Scientist: The starting design is an antibody Fv against a bacterial DUF86 domain-containing protein.

Target: MRDYKLYLSDILESAKKILDYTKNITYDEFMLDSKTIDAVVRNLEIIGEAANKIPEKITALYPEIPWRSMIGMRNLLVHEYFGVSIKIIWETIKRDIPDLIKKIENINL

Starting design: VH: QVQLVQSGGGLVKPGGSLRLSCAASGFTISKNIMSWIRQAPGKGLEWVSDIDPDGSSTEYADFVKGRLTISRDNVKNSMYLHMNSLRVEDTAVYYCARQGISSSVWGQGTLVTVSA VL: EIVMTQSPGTLSLSPGETATLSCRASQMIRPYLLAWYQQRRGQAPRLLIYGASDRATDTPDRFRGSGSGTDFILTISRLEPEDFAVYYCQYNGSSPITFGQGTKLEIK

Predicted complex (target, then binder):
Amino acid sequence: MRDYKLYLSDILESAKKILDYTKNITYDEFMLDSKTIDAVVRNLEIIGEAANKIPEKITALYPEIPWRSMIGMRNLLVHEYFGVSIKIIWETIKRDIPDLIKKIENINL
Amino acid sequence: QVQLVQSGGGLVKPGGSLRLSCAASGFTISKNIMSWIRQAPGKGLEWVSDIDPDGSSTEYADFVKGRLTISRDNVKNSMYLHMNSLRVEDTAVYYCARQGISSSVWGQGTLVTVSA
Amino acid sequence: EIVMTQSPGTLSLSPGETATLSCRASQMIRPYLLAWYQQRRGQAPRLLIYGASDRATDTPDRFRGSGSGTDFILTISRLEPEDFAVYYCQYNGSSPITFGQGTKLEIK
């Protein structure tokens, strides 16, 4: 079986969890909710880990999907724990995650 | 407007061969895993084979045991199932399909009958 | 191989009622590769639900998928005459790709 189907499903699942965990809350509430921040960060790491495992011949078919950005966010979160802005995480949740879900769902397996 | 149109099929004797064709219209198959699924009369759906977008990787159900070969021609926007050494138990409607995460496209089905 | 077992085999109901269809995997599976298909008599199968709970394009909102782990449910509320068909669950996360044996939803 093609393992990249599993990695795409991991990306989609984690992205949807992020939206679910942060629905109906404000940035001010998010900033003060360390448990939710930790859950979001872990799922952003999963997204980047899964994206990194997808073969280039597959990612090249979908240049509109931000593969490098997903991998870059994971690398940043893993290596620079205290340097990551909660505002950047929030903007990722609000701008990039909904768009990513739509783009992944348009992939034909 | 998006569709898969199948051709081929028919009646063959055990040990015989057939080639099933599946042509796409309204989309190009070059980004897609393409699949064959079969359904024996009155029975459920059974996966047969998949082929990767560039044709570099193929997978088969164990029951075909090297008798069936999937192929694709992305220039002609078509996929094929080459069937050899056919057995009575291979009698089924064969569907081609495009797999998607949130959508699927299926052909109309092609009947293959293997009978002495 | 992951075996998908559906129950019941046949479900006889009237329009307006609610159908509950079950699909059980032989081991824990990733729900985002679990799908439900509808097949009307004489037609090719049609995707209804992907990711265990997400409706495919053009799937009416009366179709609802749920479940995780090994146990998955398709619920069809306010049955319409066109809903009487055979339903298959499918797992597309392993080789071979496997379908349940089907549940026939028939009109009373």

How does it sit?

Colleague: All structures and binding outcomes here are computed, not measured. Numbering runs sequentially along each chain; H: and L: mark the binder's heavy and light chains, and target residues have no prefix.

In CDR-H2, H:D50, H:D52 and H:E59 form salt bridges with R2. CDR-H3 lies against the target's C-terminal stretch, I104 to L109, while CDR-H1 reaches L61 and Y62. CDR-L1 covers the helix face from L6 to K16.

Scientist: The first step is L:R30Y. The arginine forms a salt bridge with D10, rests against L6 and hydrogen-bonds to its backbone. Would this mutation hurt the binder's grip?

Colleague: Yes, predicted binding is far weaker, so the starting design remains the baseline. The variant cannot be placed reliably, which leaves the tyrosine's contacts unknown. Losing the positive charge opposite D10 is a plausible cause.

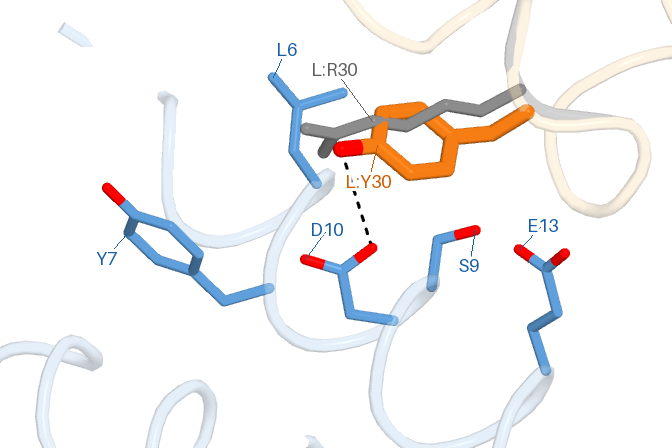
L:R30Y beside L6, S9 and D10, with the old side chain gray, the new one orange and target residues blue. The close-ups each come from a single predicted structure, whose polar contacts are dashed; a bond that most other predictions lack is treated as absent in the text.

Scientist: H:K31L replaces a CDR-H1 lysine that touches and hydrogen-bonds with L61 and Y62. Is it expected to keep, gain or lose binding?

Colleague: It is likely to lose a great deal, and the lysine stays. Again there is no trustworthy pose. Leucine cannot make the lysine's side-chain hydrogen bond to the L61 backbone, which may matter even beside these hydrophobic residues.

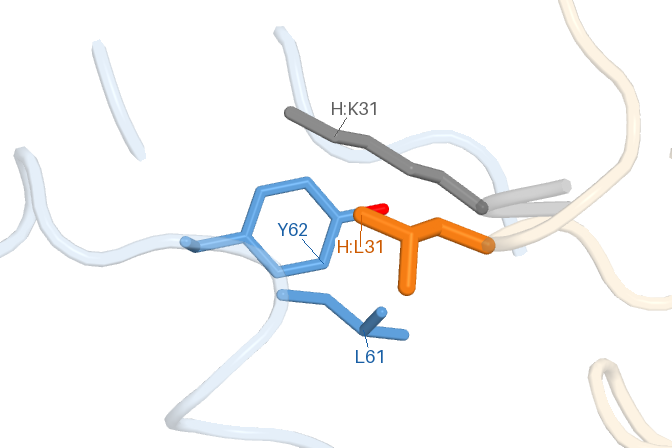
H:K31L near L61 and Y62, with the variant laid onto the earlier design's pose.

Scientist: L:Y32 in CDR-L1 lies across S9, L12, E13 and K16. Rate L:Y32K: helps, hurts, or neutral?

Colleague: Neutral in the prediction, so the baseline stands. The lysine keeps only the contact with E13 and sits near the like charge of K16. Attraction to E13 may offset that repulsion and the lost ring packing.

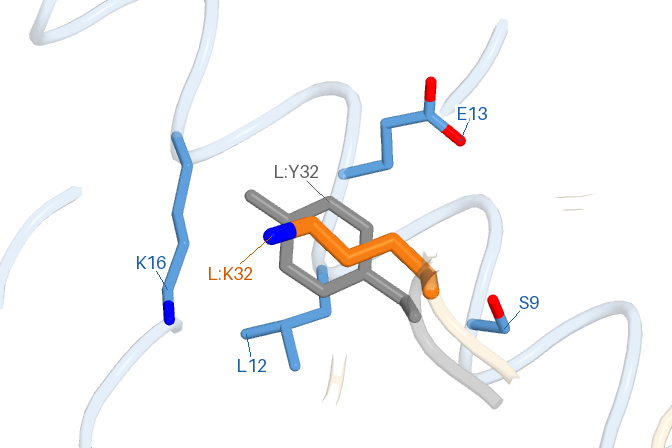
L:Y32K with S9, L12, E13 and K16.

Scientist: This step pairs H:S57D with H:Q99F. The CDR-H2 serine's backbone hydrogen-bonds to R2; the CDR-H3 glutamine leans on L109 and shares a backbone hydrogen bond with it. Does the pair make the binder stickier?

Colleague: Yes, it is predicted to be stickier, and it becomes the baseline. Both backbone bonds persist, but H:F99 lacks the packing against L109. H:K31 also lets go of Y62, and H:D52 stops packing against R2. These contacts don't explain the gain. More negative charge near R2 could help, but neither mutation can be credited alone.

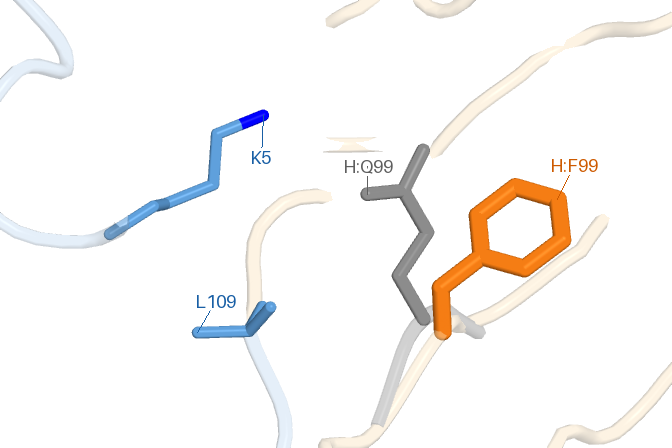
H:Q99F with K5 and L109.

Scientist: H:G100 in CDR-H3 only grazes I107, N108 and L109. How should H:G100T rank against the new baseline?

Colleague: Level in computed binding, so the glycine stays. Threonine hydrogen-bonds to the E105 backbone and meets N106 and I107, while H:I101 reaches L12 and H:S102 gains contacts with E105. However, H:R98 loses N108, and H:I101 loses its backbone bond to I107. The gains and losses seem to cancel.

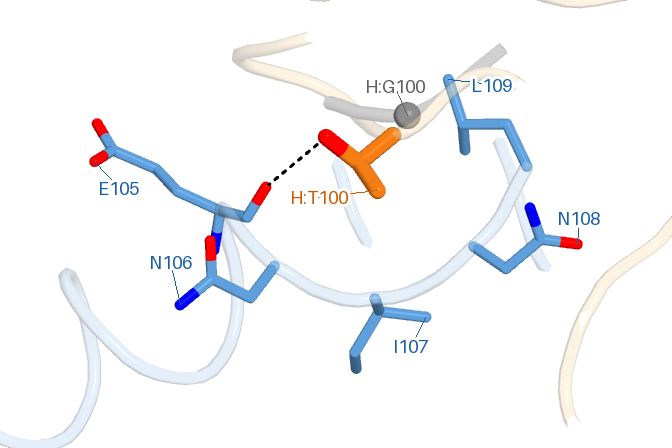
H:G100T beside the stretch from E105 to L109.

Scientist: H:I51 in CDR-H2 just brushes R2. Would H:I51V weaken the grip?

Colleague: No, binding is expected to hold steady, and the baseline is unchanged. Valine brushes R2 just as lightly, so trimming this side chain probably removes little that the target uses.

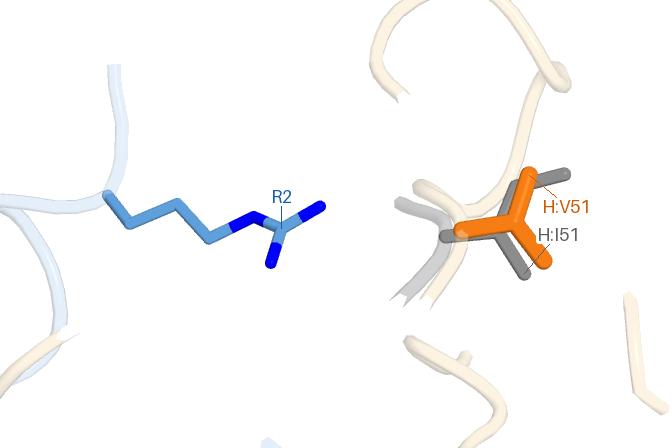
H:I51V near R2.

Scientist: Next come H:N32T and H:I51Y together. The CDR-H1 asparagine rests against N108, and the isoleucine has that faint contact with R2. Should I expect binding to be kept, gained or lost?

Colleague: Kept, by the prediction, and neither mutation is carried forward. Threonine hardly reaches N108, and tyrosine makes no lasting target contact. H:S102 gains packing against E105, while the hydrogen bonds from H:K31 to L61 and H:S56 to K57 disappear. Those bonds may be dispensable here, which cautions against blaming the H:K31L result on one bond.

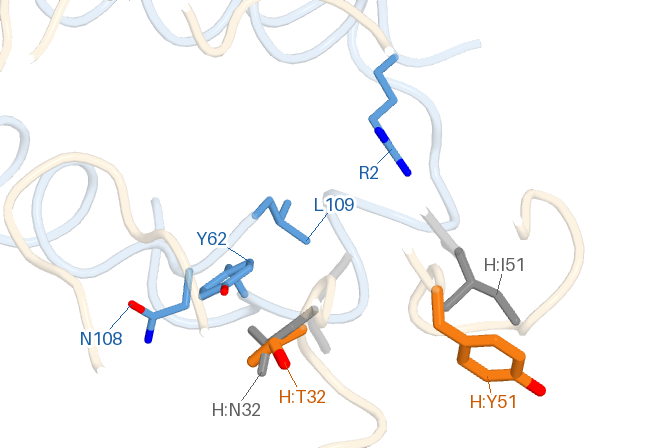
H:N32T and H:I51Y with R2, Y62, N108 and L109.

Scientist: H:I33 in CDR-H1 sits against R2 and L109. Does H:I33L help, hurt, or make no difference?

Colleague: It helps predicted binding and joins the baseline. Leucine keeps R2 but gives up L109, and H:E59 now packs against R2 as well. Moving the side chain's branch point outward may let the residues around that arginine fit it better.

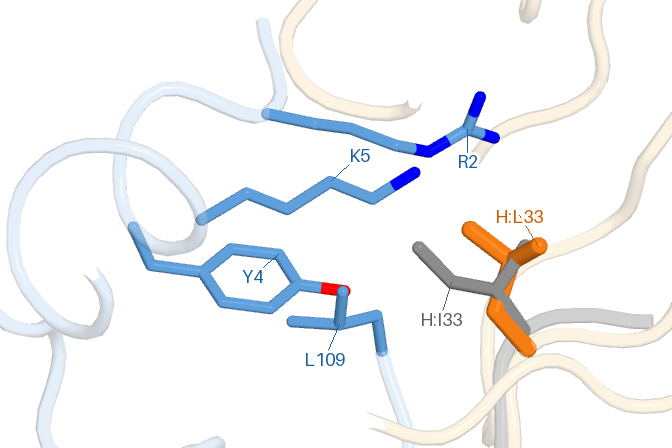
H:I33L with R2, Y4, K5 and L109.

Scientist: L:P31 in CDR-L1 has no consistent contact with the target. Does L:P31K make the binder stickier?

Colleague: Yes, stickier as modelled, so it is carried forward too. The lysine has no consistent contact either, but its neighbour L:R30 gains packing against S9. The effect may be indirect: replacing proline could let the loop settle differently, and a positive charge could suit the nearby E13.

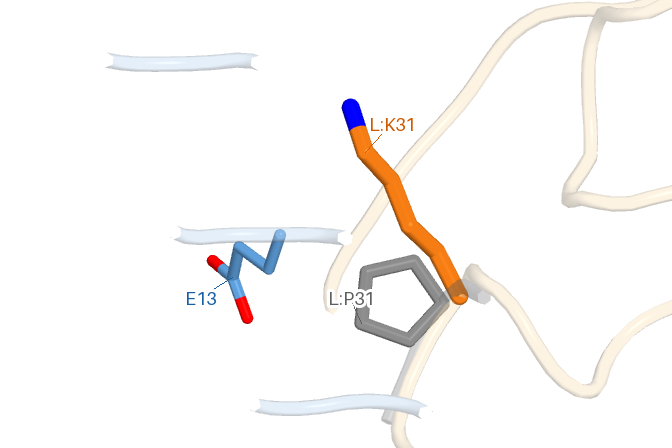
L:P31K near E13.

Scientist: This step combines H:D52S and H:G100Q. The aspartate forms salt bridges with R2 and K57, while the glycine skims I107 to L109. Where does the variant rank against the baseline?

Colleague: Below it in predicted binding, so both are dropped. Serine loses the salt bridges. Glutamine lies along N106 to N108, hydrogen-bonding to N108 and the N106 backbone, and CDR-H1 gains contacts with N108 and L109. As with H:G100T, though, H:R98 loses N108 and H:I101 loses its bond to I107. That earlier trade is neutral, so the missing aspartate is the likelier cause, but this step doesn't isolate it.

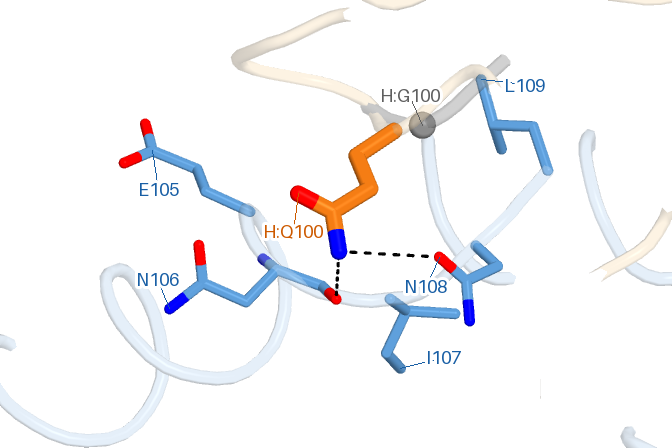
H:G100Q beside the stretch from E105 to L109.

Scientist: H:S56 in CDR-H2 hydrogen-bonds to K57. Would H:S56D hurt the grip?

Colleague: No, computed binding holds about steady, and the serine stays. Aspartate might seem a natural partner for K57, yet it finds no stable contact. H:D57 also loses the salt bridge it makes with R2 in the current baseline. This already acidic loop may have little use for another negative charge.

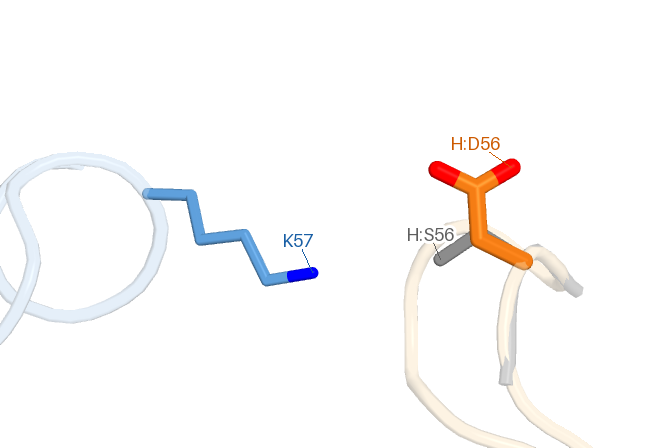
H:S56D near K57.

Scientist: L:Y32E returns to the tyrosine covering S9, L12, E13 and K16. Is the expectation that it keeps, gains or loses binding?

Colleague: It is expected to lose binding, so the tyrosine remains. Glutamate still touches S9, L12 and E13, but brings a like charge close to E13. L:R30 gains hydrogen bonds to S9 and the L6 backbone, while L:L33 loses L6. Lysine at this position keeps less packing yet is tolerated, which suggests that charge repulsion is the problem.

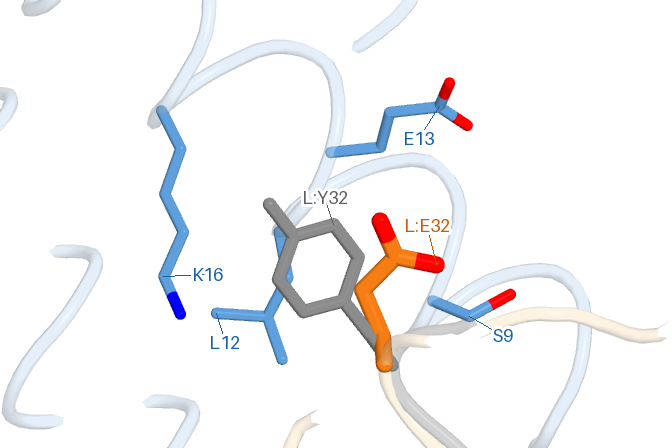
L:Y32E with S9, L12, E13 and K16.

Scientist: Next door, L:L33 nestles against K5, L6, S9 and L109. Is L:L33P helpful, harmful or neutral?

Colleague: Neutral as predicted, and the baseline keeps leucine. Proline only skims L6 and S9. In the heavy chain, H:K31 shifts from L61 to Y62, H:N32 trades its hydrogen bond with N108 for packing, and H:E59 stops packing against R2. The contacts don't explain why losing so much costs so little.

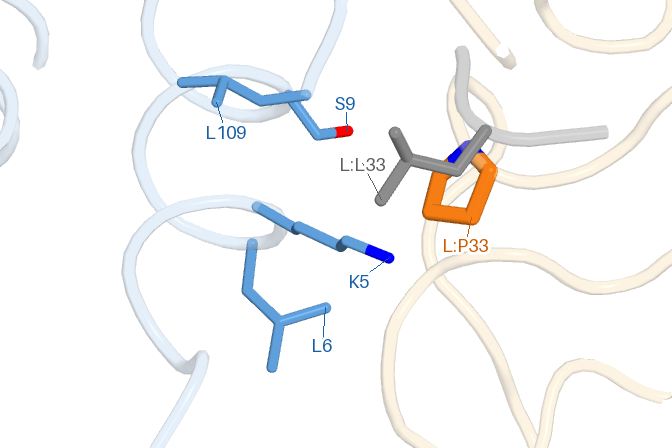
L:L33P with K5, L6, S9 and L109.

Scientist: Now take H:I51Y with H:I101N. H:I51 has no regular target contact in this baseline. H:I101 in CDR-H3 presses against I104, E105 and L109 and shares a backbone hydrogen bond with I107. Is this variant stickier?

Colleague: No, it is predicted to be less sticky and is not kept. Tyrosine stays clear of the target. Asparagine retains E105 and the I107 bond, and hydrogen-bonds to the I104 backbone, but loses the packing against I104 and L109. Elsewhere, H:P53 gains L61 and L:S95 bonds to R2, while H:N32 loses its bond to N108, H:D57 its salt bridge with R2, and L:N92 its contact with L109. A polar group in a hydrophobic patch is the probable cause, since H:I51Y is tolerated alongside H:N32T, though neither mutation appears alone.

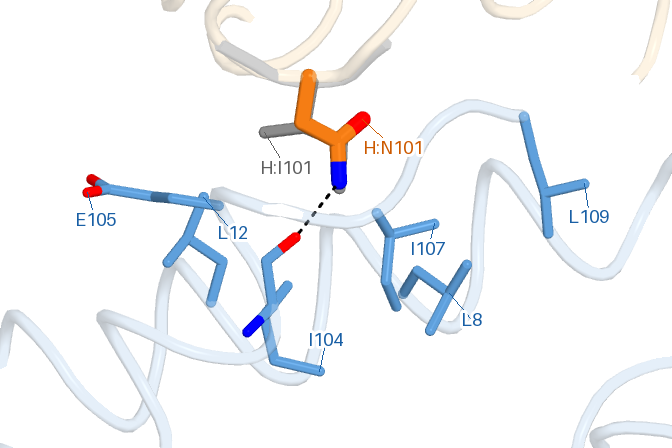
H:I101N with L8, L12, I104, E105, I107 and L109.

Scientist: H:I51V comes up again, now with the isoleucine making no steady contact. How does it rank against this baseline?

Colleague: Level in predicted binding, so nothing changes. Valine makes only glancing contact with R2, again suggesting that this position contributes little directly.

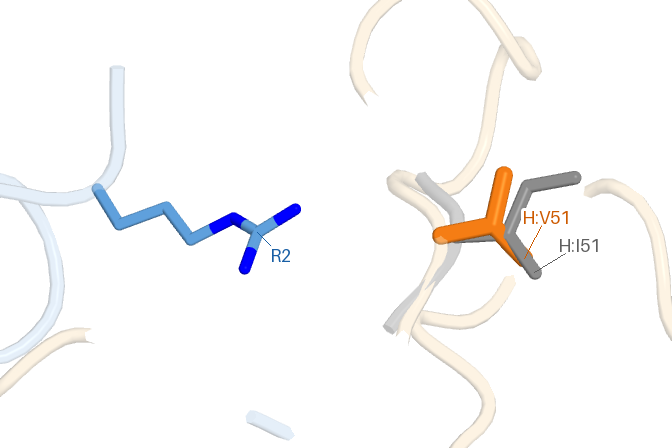
H:I51V with R2.

Scientist: Which design comes out best overall?

Colleague: The one carrying H:I33L, H:S57D, H:Q99F and L:P31K. Its predicted binding is far better than the starting design's, and its interface is modelled with confidence.

Final design: VH: QVQLVQSGGGLVKPGGSLRLSCAASGFTISKNLMSWIRQAPGKGLEWVSDIDPDGSDTEYADFVKGRLTISRDNVKNSMYLHMNSLRVEDTAVYYCARFGISSSVWGQGTLVTVSA VL: EIVMTQSPGTLSLSPGETATLSCRASQMIRKYLLAWYQQRRGQAPRLLIYGASDRATDTPDRFRGSGSGTDFILTISRLEPEDFAVYYCQYNGSSPITFGQGTKLEIK

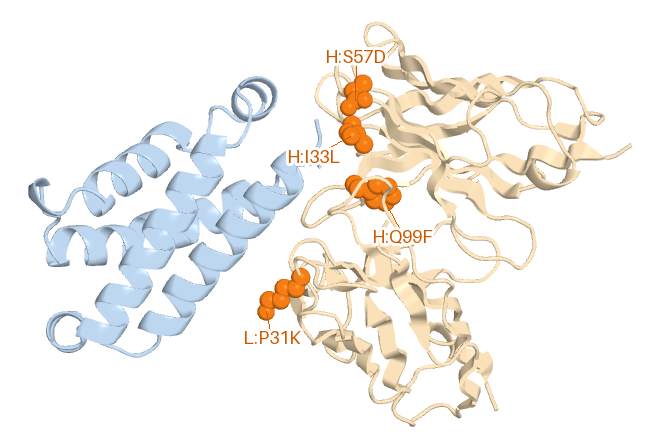
The whole final complex, with the target pale blue, the binder pale orange and side chains that differ from the start as orange spheres.

Scientist: So what does this target want from a binder?

Colleague: The predictions favor an acidic cradle for R2, made of H:D50, H:D52, H:D57 and H:E59, with leucine at H:33 alongside. At the C-terminal stretch, they favor a hydrophobic side chain at H:101 against I104 and L109. Backbone bonds from H:F99 and H:I101 accompany it, and H:N32 and H:R98 supply polar partners for N108.

Along the helix, they favor arginine at L:30 opposite D10, lysine over proline at L:31, and tyrosine or lysine at L:32. Near L61, they favor keeping H:K31.

They argue against tyrosine at L:30, leucine at H:31 and an acid facing E13. Less certainly, because those mutations come in pairs, they also discourage removing the charge of H:D52 or making H:101 polar. Added contacts at H:100, another acid at H:56 and changes at H:51 bring no predicted gain.